Designing an antibody Fv against a cyanobacterial endoribonuclease L-PSP

A tyrosine projects from a helix of our target, endoribonuclease L-PSP from Cyanophyceae, offering both an aromatic face and a hydroxyl group. Around it lie the helix's amide side chains and loops that mix charged and hydrophobic residues.

Target sequence: MPKRVVYAPDVAIPVKAYSQAIDTGSLVFCSGQLAYDAKNDAVFSESAAEQTDYLMQNIQVILDAAGLQLRDVVKTTIFLTDMNDFVSVNEVYARYFDLDPPARSTIGVNALAKGAKVEIEVIASRT

Starting antibody Fv: VH: EVQLVQSGAEVKKPGESLKISCKGSGYKFTTYYIGWVRQMPGKGLEWMGDIFLLNSKTYYSEKFKVQVTISADKSISTAYLQWSSLKASDTAMYYCAREIRQRLLGYDYWGQGTLVTVSS VL: DIVMTQTPLSLSVTPGQPASISCRSSQSLVNSGGYNLLHWYLQKPGQSPQLLIYEASNRFEGVPDRFSGSGSGTDFTLKISRVEAEDVGVYYCMQTLEYPYTFGQGTKVEIK

Co-folded model of the target and the binder:
């Protein structure tokens, strides 16, 4: 099946070489999400937990545009700039994935765009 | 279909309290502001303040910050505008409107308005 | 506070003819990302405002292409290429660069 660009008008519109998500038919690949605050051209909040809550809402909007829900997510990757934030980020993340949670990687990185503390990408399955 | 549905028209006397509501529907996400805009009879639009539903943080126009309270209940996607003591000069149409935090659309969807009449 | 000044405040237009509304801000409306945080609204008689143009020049979904916005910094224009009866109402510009958000005074558009 040819790839299809997923378009969610309520999430930041890409101005660089990326899509919000790509739908291949069976799998949907979502770009990593930050807690981007367009009004202030900055990351929302200095709290990793609040950034997580914000960006998880973005992921839900993108999945909805693909006709999917969080329960269709099969893989997540969590990028943190400070592994000391793991517990607080995980507490918020877990509220979104309570039953049969997806496979997960949690990775410490040097930096994220806009000085973000958290970035999450997901892969969802249509079947 | 995004909709903002406001509570019905109110007729009040000076000194009474009032709380009007604005309920968002069409999706359950909370990464948006609800702003409140006043329009006095025959006049233009005045921004009163807004609230970010995710964390209930509020911002007020200086003119209104001691006269009204803006609040929200994100579990039901509802924002509120509240007076503790109405004045006749509060007679106006009050609109709520949505601003998506991820985009630079300004207010993209507006409620139908709540007419508040305060008369002695 | 950023003062928004609209001209004209009233405009009477022959059906099918163009209309142009100016909005000037007391300071630049360009944010750090280079976007103009200026939006245009129409309030039809008895209705709530509706978004026409966002970021100075982008038409909102469902808005006819006879509406266009232009300008940058402090000077902005809304144009209607061919005014129709359904376009009557009051047009407002609004800035969202900084709190408090501010509107222009409004421009009443009528058919003559």
């Amino acid at each position: 099946m040819p790839k299809r660009v997923v378009y969610a008008p309520d999430v930041a519109i890409p101005v660089k070489a990326y899509s919000q998500a790509i739908d291949t038919g069976s799998l949907v690949f979502c770009s990593g999400q930050l807690a981007y605050d367009a009004k202030n051209d900055a990351v929302f909040s200095e709290s990793a937990a609040e950034q997580t809550d914000y960006l998880m809402q973005n992921i839900q909007v993108i999945l909805d545009a693909a006709g999917l829900q969080l329960r269709d997510v099969v893989k997540t990757t969590i990028f943190l700039t400070d592994m000391n934030d793991f517990v607080s980020v995980n507490e918020v993340y877990a509220r979104y994935f309570d039953l049969d949670p997806p496979a997960r990687s949690t990775i410490g990185v040097n930096a994220l765009a806009k000085g973000a503390k958290v970035e999450i990408e997901v892969i969802a399955s249509r079947t | 279909e995004v909709q903002l549905v406001q509570s019905g028209a109110e007729v009040k006397k000076p000194g009474e309290s009032l709380k009007i509501s604005c309920k968002g529907s069409g999706y359950k996400f909370t990464t948006y502001y609800i702003g409140w805009v006043r329009q006095m009879p025959g006049k233009g639009l005045e921004w009163m303040g807004d609230i970010f539903l995710l964390n209930s943080k509020t911002y007020y126009s200086e003119k209104f910050k001691v006269q009204v309270t803006i609040s929200a209940d994100k579990s039901i996607s509802t924002a509120y505008l509240q007076w503790s003591s109405l004045k006749a000069s509060d007679t106006a149409m009050y609109y709520c409107a949505r601003e998506i935090r991820q985009r630079l659309l300004g207010y993209d969807y507006w409620g139908q308005g709540t007419l508040v009449t305060v008369s002695s | 506070d950023i003062v928004m000044t609209q001209t004209p405040l009233s405009l009477s237009v022959t059906p099918g003819q163009p209309a142009s509304i100016s909005c000037r801000s007391s300071q630049s409306l360009v944010n750090s990302g280079g976007y103009n945080l200026l939006h245009w609204y129409l309030q039809k008689p008895g209705q709530s405002p509706q978004l026409l143009i966002y970021e100075a020049s982008n038409r909102f979904e469902g808005v006819p292409d006879r509406f266009s916005g232009s300008g940058s910094g402090t000077d902005f224009t809304l144009k209607i290429s061919r005014v129709e009866a359904e376009d009557v109402g009051v047009y407002y510009c609004m800035q969202t660069l900084e709190y408090p958000y501010t509107f222009g005074q409004g421009t009443k558009v009528e058919i003559k």

Every structure and binding outcome here is computed, and none is measured. Antibody residues carry the prefix H: (heavy chain) or L: (light chain), while target residues carry none. Numbering runs sequentially along each chain rather than following an antibody scheme.

1. Q: True or false: with H:Arg101→His + H:Gln102→Val, the antibody no longer binds as well as the starting design. A: True, it is predicted to bind far less well. In the starting CDR-H3 loop, H:Arg101 forms a salt bridge with Asp37, rests against Phe44 and shares a backbone hydrogen bond with Ala38. H:Gln102 hydrogen-bonds to Asn58 and the Ala12 backbone. The mutant cannot be placed reliably on the target, so lost polar pairing is only a plausible cause. We keep the starting design.

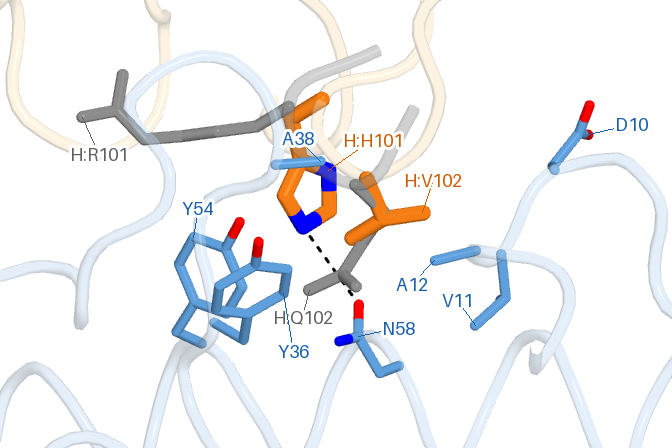
H:Arg101→His + H:Gln102→Val near Ala12, Ala38, Tyr54 and Asn58, with old side chains gray, new ones orange and target residues blue. Dashes in these pictures mark polar contacts in a single prediction; a bond that most other predictions lack is treated as absent in the text.

2. Q: Is the H:Arg101→Tyr design predicted to bind more strongly? A: No, it appears to bind much more weakly, and we set it aside. Its position on the target is too uncertain to read contacts from. A neutral, rigid ring cannot reproduce arginine's salt bridge with Asp37, and it may also fit poorly here.

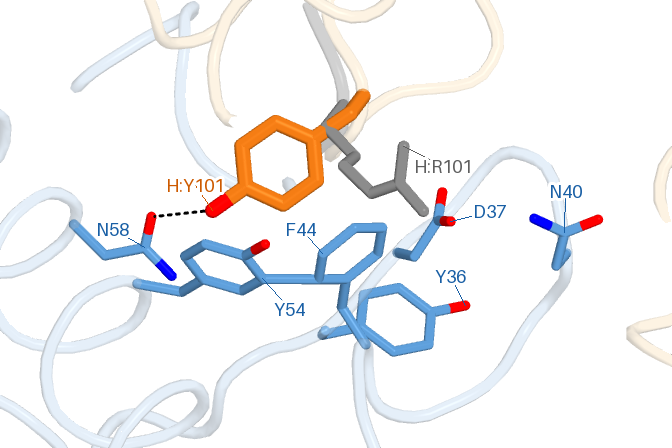
H:Arg101→Tyr with target residues Asp37, Phe44 and Tyr54.

3. Q: Is predicted binding better after H:Thr31→Asn + L:Tyr35→Asn, or not? A: Better, yes. In CDR-H1, H:Thr31 lies against Tyr54 and Gln57, whereas asparagine stays against Gln57 and hydrogen-bonds to Asn58. In CDR-L1, L:Tyr35 only grazes Val15, and its replacement has no lasting contact. Amides pair well with other amides, so the new bond is a likely contributor, although neither mutation is tested alone. Both are carried forward.

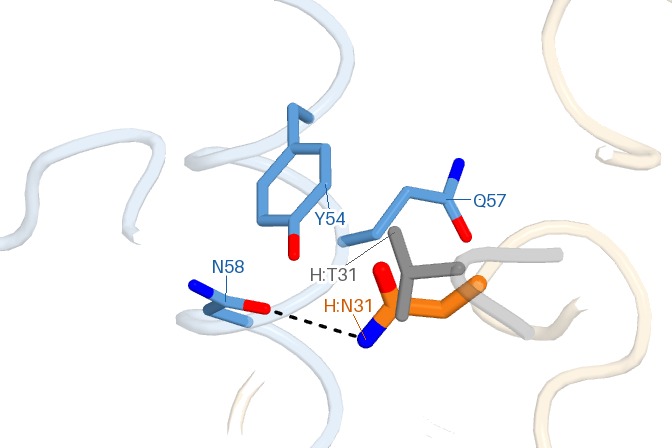
H:Thr31→Asn with target residues Tyr54, Gln57 and Asn58.

4. Q: Suppose H:Arg101→Tyr were added to this new design. Would it become a poorer binder? A: Yes, a far poorer one by prediction. Here the arginine lies along Asp37 and Lys39, keeping its salt bridge and its backbone bond to Ala38. With tyrosine, again no dependable arrangement emerges. The two accepted mutations apparently cannot compensate, so arginine stays.

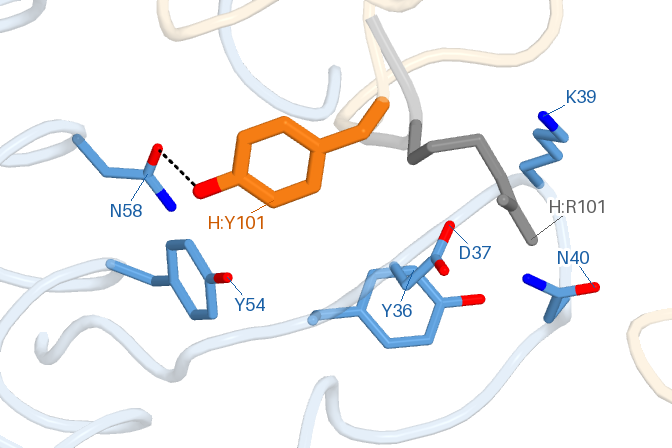
H:Arg101→Tyr with target residues Asp37, Lys39 and Tyr54.

5. Q: True or false: with H:Tyr32→Gln + H:Leu104→Tyr + L:Tyr99→Phe, the antibody falls behind the best design so far. A: False; it is expected to bind about as well. H:Tyr32 gives up a hydrogen bond to Asp10, and L:Tyr99 a faint touch on Lys39. H:Tyr104 covers Ala38 and Lys39 as leucine does, while H:Lys28 gains contact with Gln60. These changes may be minor or may cancel out, and none is kept.

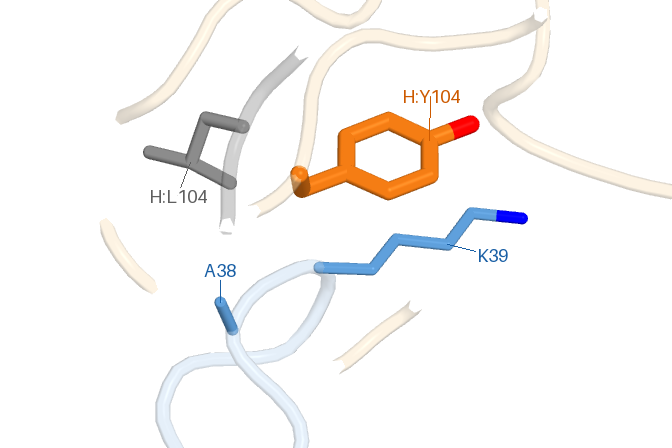
H:Leu104→Tyr with target residues Ala38 and Lys39.

6. Q: Is the H:Tyr27→Asn + H:Leu54→Phe + L:Thr96→Tyr design predicted to bind more strongly? A: Yes, it appears to. In CDR-H2, H:Phe54 retains leucine's contacts with Asp53 and Tyr54 and also reaches Phe44. In CDR-L3, L:Tyr96 keeps a backbone hydrogen bond to Lys39 and now lies against that lysine too. H:27 makes no steady contact in either form. Elsewhere, H:Asn31 gains a backbone bond to Gln57, and H:Tyr32 loses its bond to Asp10. The larger rings plausibly bury more surface, but the credit cannot be divided. All three mutations join the best design so far.

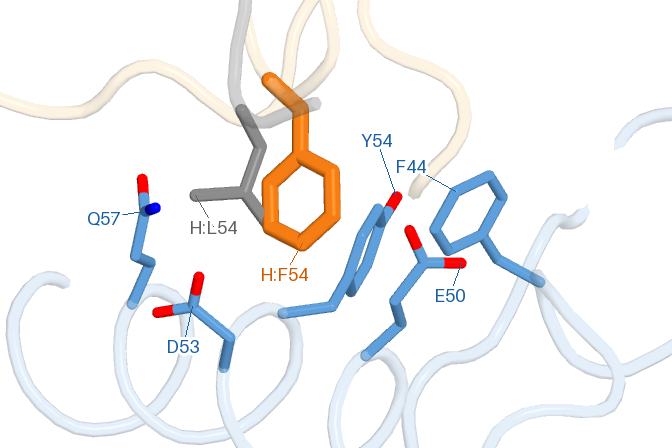
H:Leu54→Phe with target residues Phe44, Glu50, Asp53 and Tyr54.

7. Q: Is binding better after H:Leu104→Phe, or not? A: Not better; it is computed to be worse, so leucine stays. The ring meets Ala38 and Lys39, just as leucine does. Other CDR-H3 residues gain hydrogen bonds, but L:Tyr101 stops leaning on Lys39, and H:Asn31 loses its backbone bond to Gln57. The added bulk may shift its neighbors, though the contacts give no clear explanation. Tyrosine's neutral result in design 5 comes with other mutations and a different background.

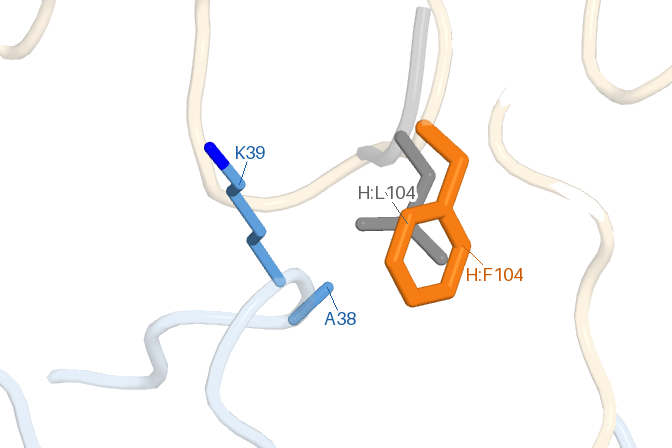
H:Leu104→Phe with target residues Ala38 and Lys39.

8. Q: Suppose H:Arg101→His + H:Gln102→Val were present in the best design so far. Would it become a poorer binder? A: Yes, a much poorer one in the model, and the pair is dropped. Histidine touches Asp37 and hydrogen-bonds to Tyr54, but makes no salt bridge. Valine sits against Val11 and Ala12 and cannot supply glutamine's hydrogen bonds to Tyr54 and Asn58. These polar losses probably outweigh a new salt bridge between H:Glu99 and Lys39.

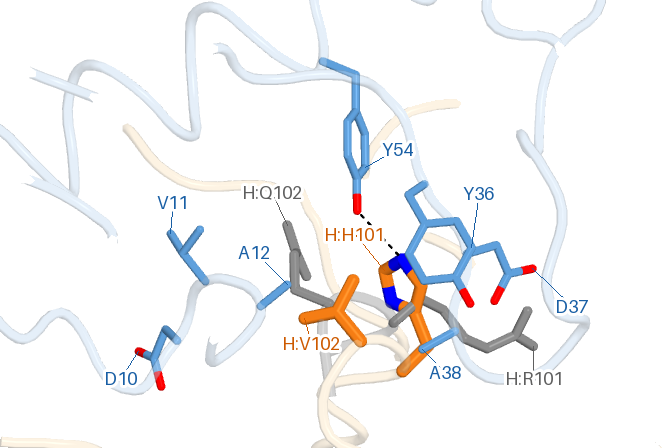
H:Arg101→His + H:Gln102→Val with target residues Val11, Ala12, Asp37 and Tyr54.

9. Q: True or false: with H:Arg101→Ser, the antibody no longer binds as well as the best design so far. A: True, its predicted binding is weaker. Serine preserves the backbone bond to Ala38 and hydrogen-bonds to Tyr54, but loses Asp37. With arginine's positive charge gone, Lys39 pairs with H:Asp50 and H:Glu99, while losing its contact with H:Leu104 and its bond to L:Tyr96. The Asp37 salt bridge seems worth more than this rearrangement, and we retain arginine.

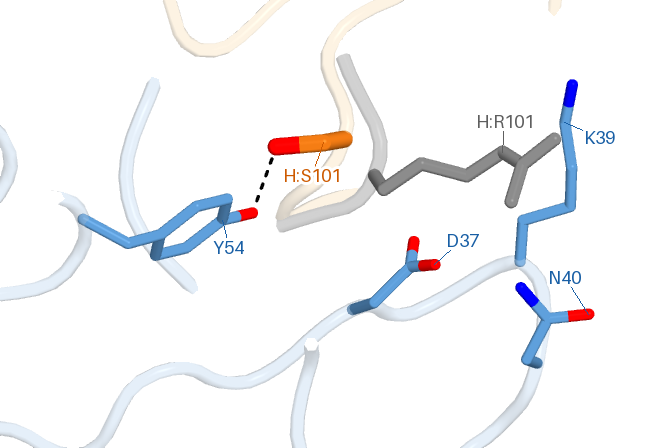
H:Arg101→Ser with target residues Asp37, Lys39 and Tyr54.

10. Q: Is the H:Arg103→Leu + L:Leu37→Tyr + L:Tyr101→Trp design predicted to bind more strongly? A: No, it appears to bind far more weakly. H:Arg103 hydrogen-bonds to the Pro9 backbone and lies against Ile13, whereas leucine settles on Asp10 and Val11. L:Trp101 loses tyrosine's hydrogen bond to Lys39, and L:37 only brushes that lysine either way. The salt bridge from H:Arg101 to Asp37 also disappears, suggesting that the disturbance spreads beyond the mutated positions. No single mutation can be blamed, and all are discarded.

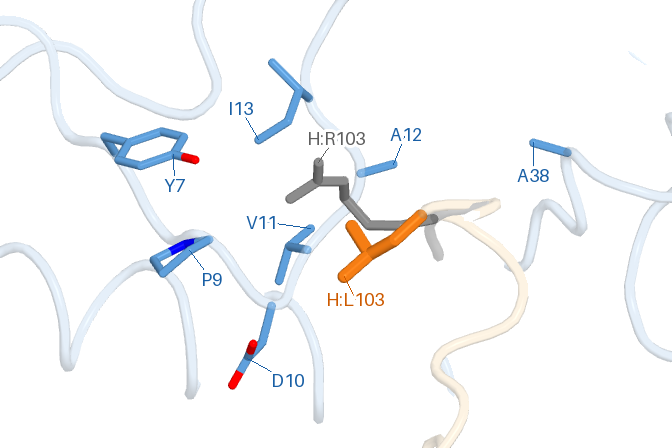
H:Arg103→Leu with target residues Pro9, Asp10, Val11 and Ile13.

11. Q: Is modelled binding better after H:Thr30→Ser + H:Arg103→Asp + L:Tyr101→Glu, or not? A: It is worse, and we keep none of them. Serine preserves threonine's hydrogen bonds to Gln57. L:Glu101 forms a salt bridge with Lys39, although L:Tyr96 loses its bond there. H:Asp103 touches Ala12 but gives up Pro9 and Ile13. Like leucine, aspartate lacks arginine's reach and hydrogen-bond donors, which may explain part of the decline.

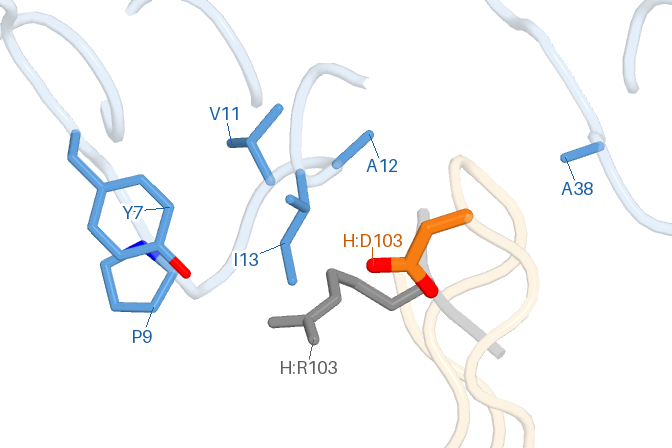
H:Arg103→Asp with target residues Pro9, Ala12 and Ile13.

12. Q: Suppose H:Phe29→Tyr + H:Thr30→Pro + H:Gln102→Leu were present. Would the antibody become a poorer binder? A: Yes, the prediction is a poorer one. H:Tyr29 keeps contact with Gln60 and Val61 and adds a hydrogen bond to Asp64, which also pairs with H:Lys28. However, proline loses threonine's bonds to Gln57, H:Asn31 lets go of that residue too, and leucine cannot hydrogen-bond to Tyr54 or Asn58. The losses along the helix probably dominate, and the set is left behind.

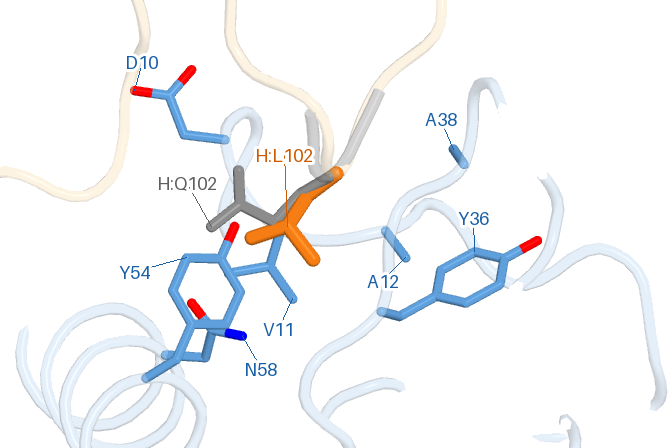
H:Gln102→Leu with target residues Val11, Tyr36, Tyr54 and Asn58.

13. Q: True or false: with H:Phe29→Asn, the antibody binds less well than the best design so far. A: False; computed binding is about the same. This CDR-H1 residue trades Gln60 and Val61 for Gln57, while H:Gln102 gains hydrogen bonds to the backbones of Ala12 and Tyr36. The ring therefore seems dispensable, but with no overall gain the mutation is not adopted.

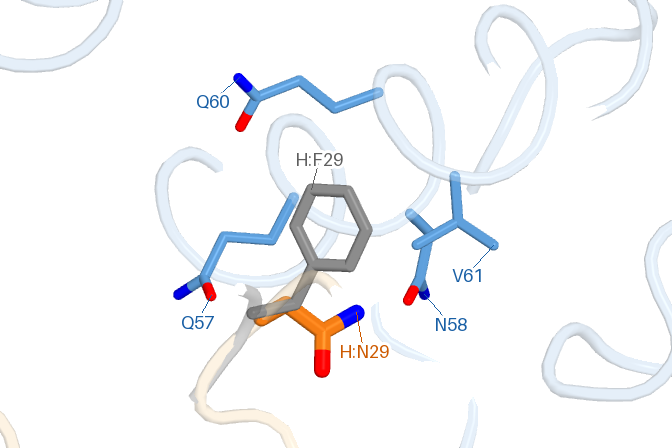
H:Phe29→Asn with target residues Gln57, Gln60 and Val61.

14. Q: Is the H:Arg101→Asp design predicted to bind more strongly? A: No, it appears to bind more weakly. Aspartate makes backbone bonds with Ala38 and Lys39 and hydrogen-bonds to Tyr54, but it puts a negative charge beside Asp37. Exchanging attraction for repulsion likely costs more than new salt bridges from H:Lys28 and H:Glu99 return. Since neutral replacements also fare worse, repulsion is unlikely to be the whole explanation. Arginine remains.

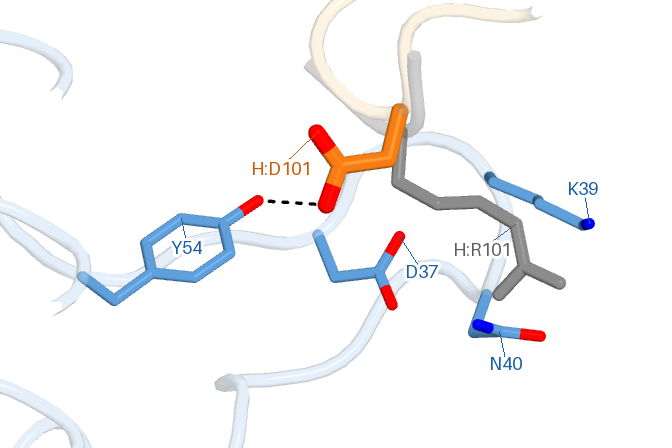
H:Arg101→Asp with target residues Asp37, Lys39 and Tyr54.

15. Q: Is binding better after H:Leu104→His, or not? A: Not better; it is expected to be worse. Histidine stays against Ala38 and even hydrogen-bonds to its backbone, but neither it nor L:Tyr101 now rests on Lys39. Lysine has a long hydrocarbon stem, and covering it may matter more here than an extra polar bond. We stay with leucine.

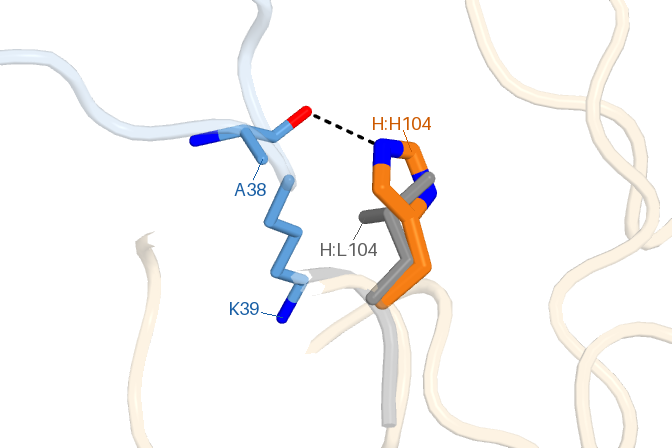
H:Leu104→His with target residues Ala38 and Lys39.

16. Q: Suppose H:Phe29→Arg were present. Would the antibody become a poorer binder? A: No, it is predicted to be a better one. Arginine gives up Gln60, keeps Val61 and hydrogen-bonds to the backbone of Asp10, while H:Arg103 gains contact with Val11. Its long stem and polar tip appear to link the target's helix to the Asp10 loop, a connection that phenylalanine, tyrosine and asparagine do not make. This mutation is carried forward.

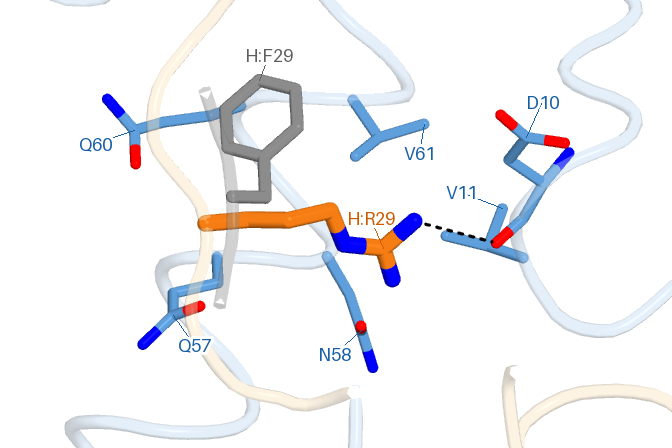
H:Phe29→Arg with target residues Asp10, Val11, Gln60 and Val61.

17. Q: True or false: with H:Phe52→Ile + H:Leu104→Glu, the antibody no longer binds as well as the best design so far. A: True, modelled binding is weaker. In CDR-H2, H:Phe52 touches both Phe44 and Tyr54, but isoleucine reaches only Phe44. H:Glu104 still meets Ala38 and Lys39, yet forms no salt bridge. Lost aromatic contact, a partly buried charge or both could be responsible, and neither mutation is kept.

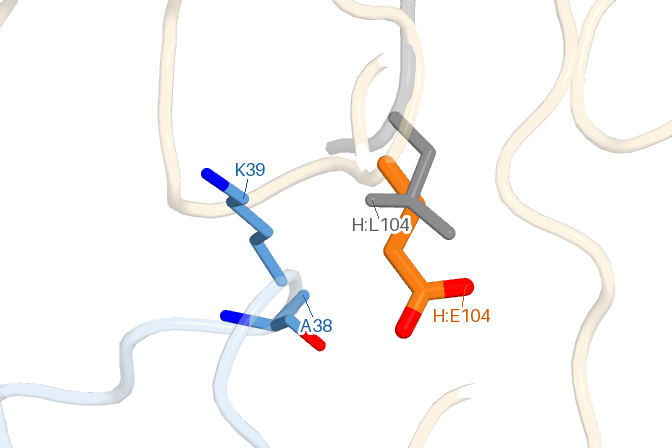
H:Leu104→Glu with target residues Ala38 and Lys39.

The best design overall is design 16, predicted to bind far better than the start. It carries H:Tyr27→Asn + H:Phe29→Arg + H:Thr31→Asn + H:Leu54→Phe + L:Tyr35→Asn + L:Thr96→Tyr.

Final sequence: VH: EVQLVQSGAEVKKPGESLKISCKGSGNKRTNYYIGWVRQMPGKGLEWMGDIFLFNSKTYYSEKFKVQVTISADKSISTAYLQWSSLKASDTAMYYCAREIRQRLLGYDYWGQGTLVTVSS VL: DIVMTQTPLSLSVTPGQPASISCRSSQSLVNSGGNNLLHWYLQKPGQSPQLLIYEASNRFEGVPDRFSGSGSGTDFTLKISRVEAEDVGVYYCMQYLEYPYTFGQGTKVEIK

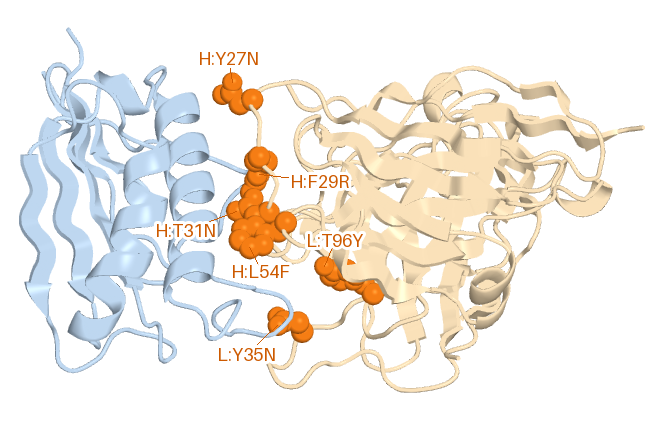
The whole final complex, with the target pale blue, the antibody pale orange and side chains that differ from the start as orange spheres.

So what does this target want from a binder? The predictions favor a CDR-H3 anchored by arginine at H:101, paired with Asp37, since every replacement tried fares worse. Beside it they favor leucine at H:104, covering Ala38 and Lys39. Glutamine at H:102, bonding to Tyr54 and Asn58, and arginine at H:103, reaching the Pro9 backbone, also appear preferred, though these two are only changed alongside other positions.

Around that core, the predictions favor a long hydrogen-bond donor, arginine, at H:29. With less certainty, they favor small polar residues at H:30 and H:31 for Gln57 and Asn58, aromatic rings at H:52 and H:54 against Phe44 and Tyr54, and tyrosines at L:96 and L:101 around Lys39.

They argue against removing the positive charge at H:101, placing phenylalanine or histidine at H:104, and using combinations that strip hydrogen-bond donors from H:102 or H:103. New hydrogen bonds or salt bridges elsewhere do not make up for those changes in any design modelled here.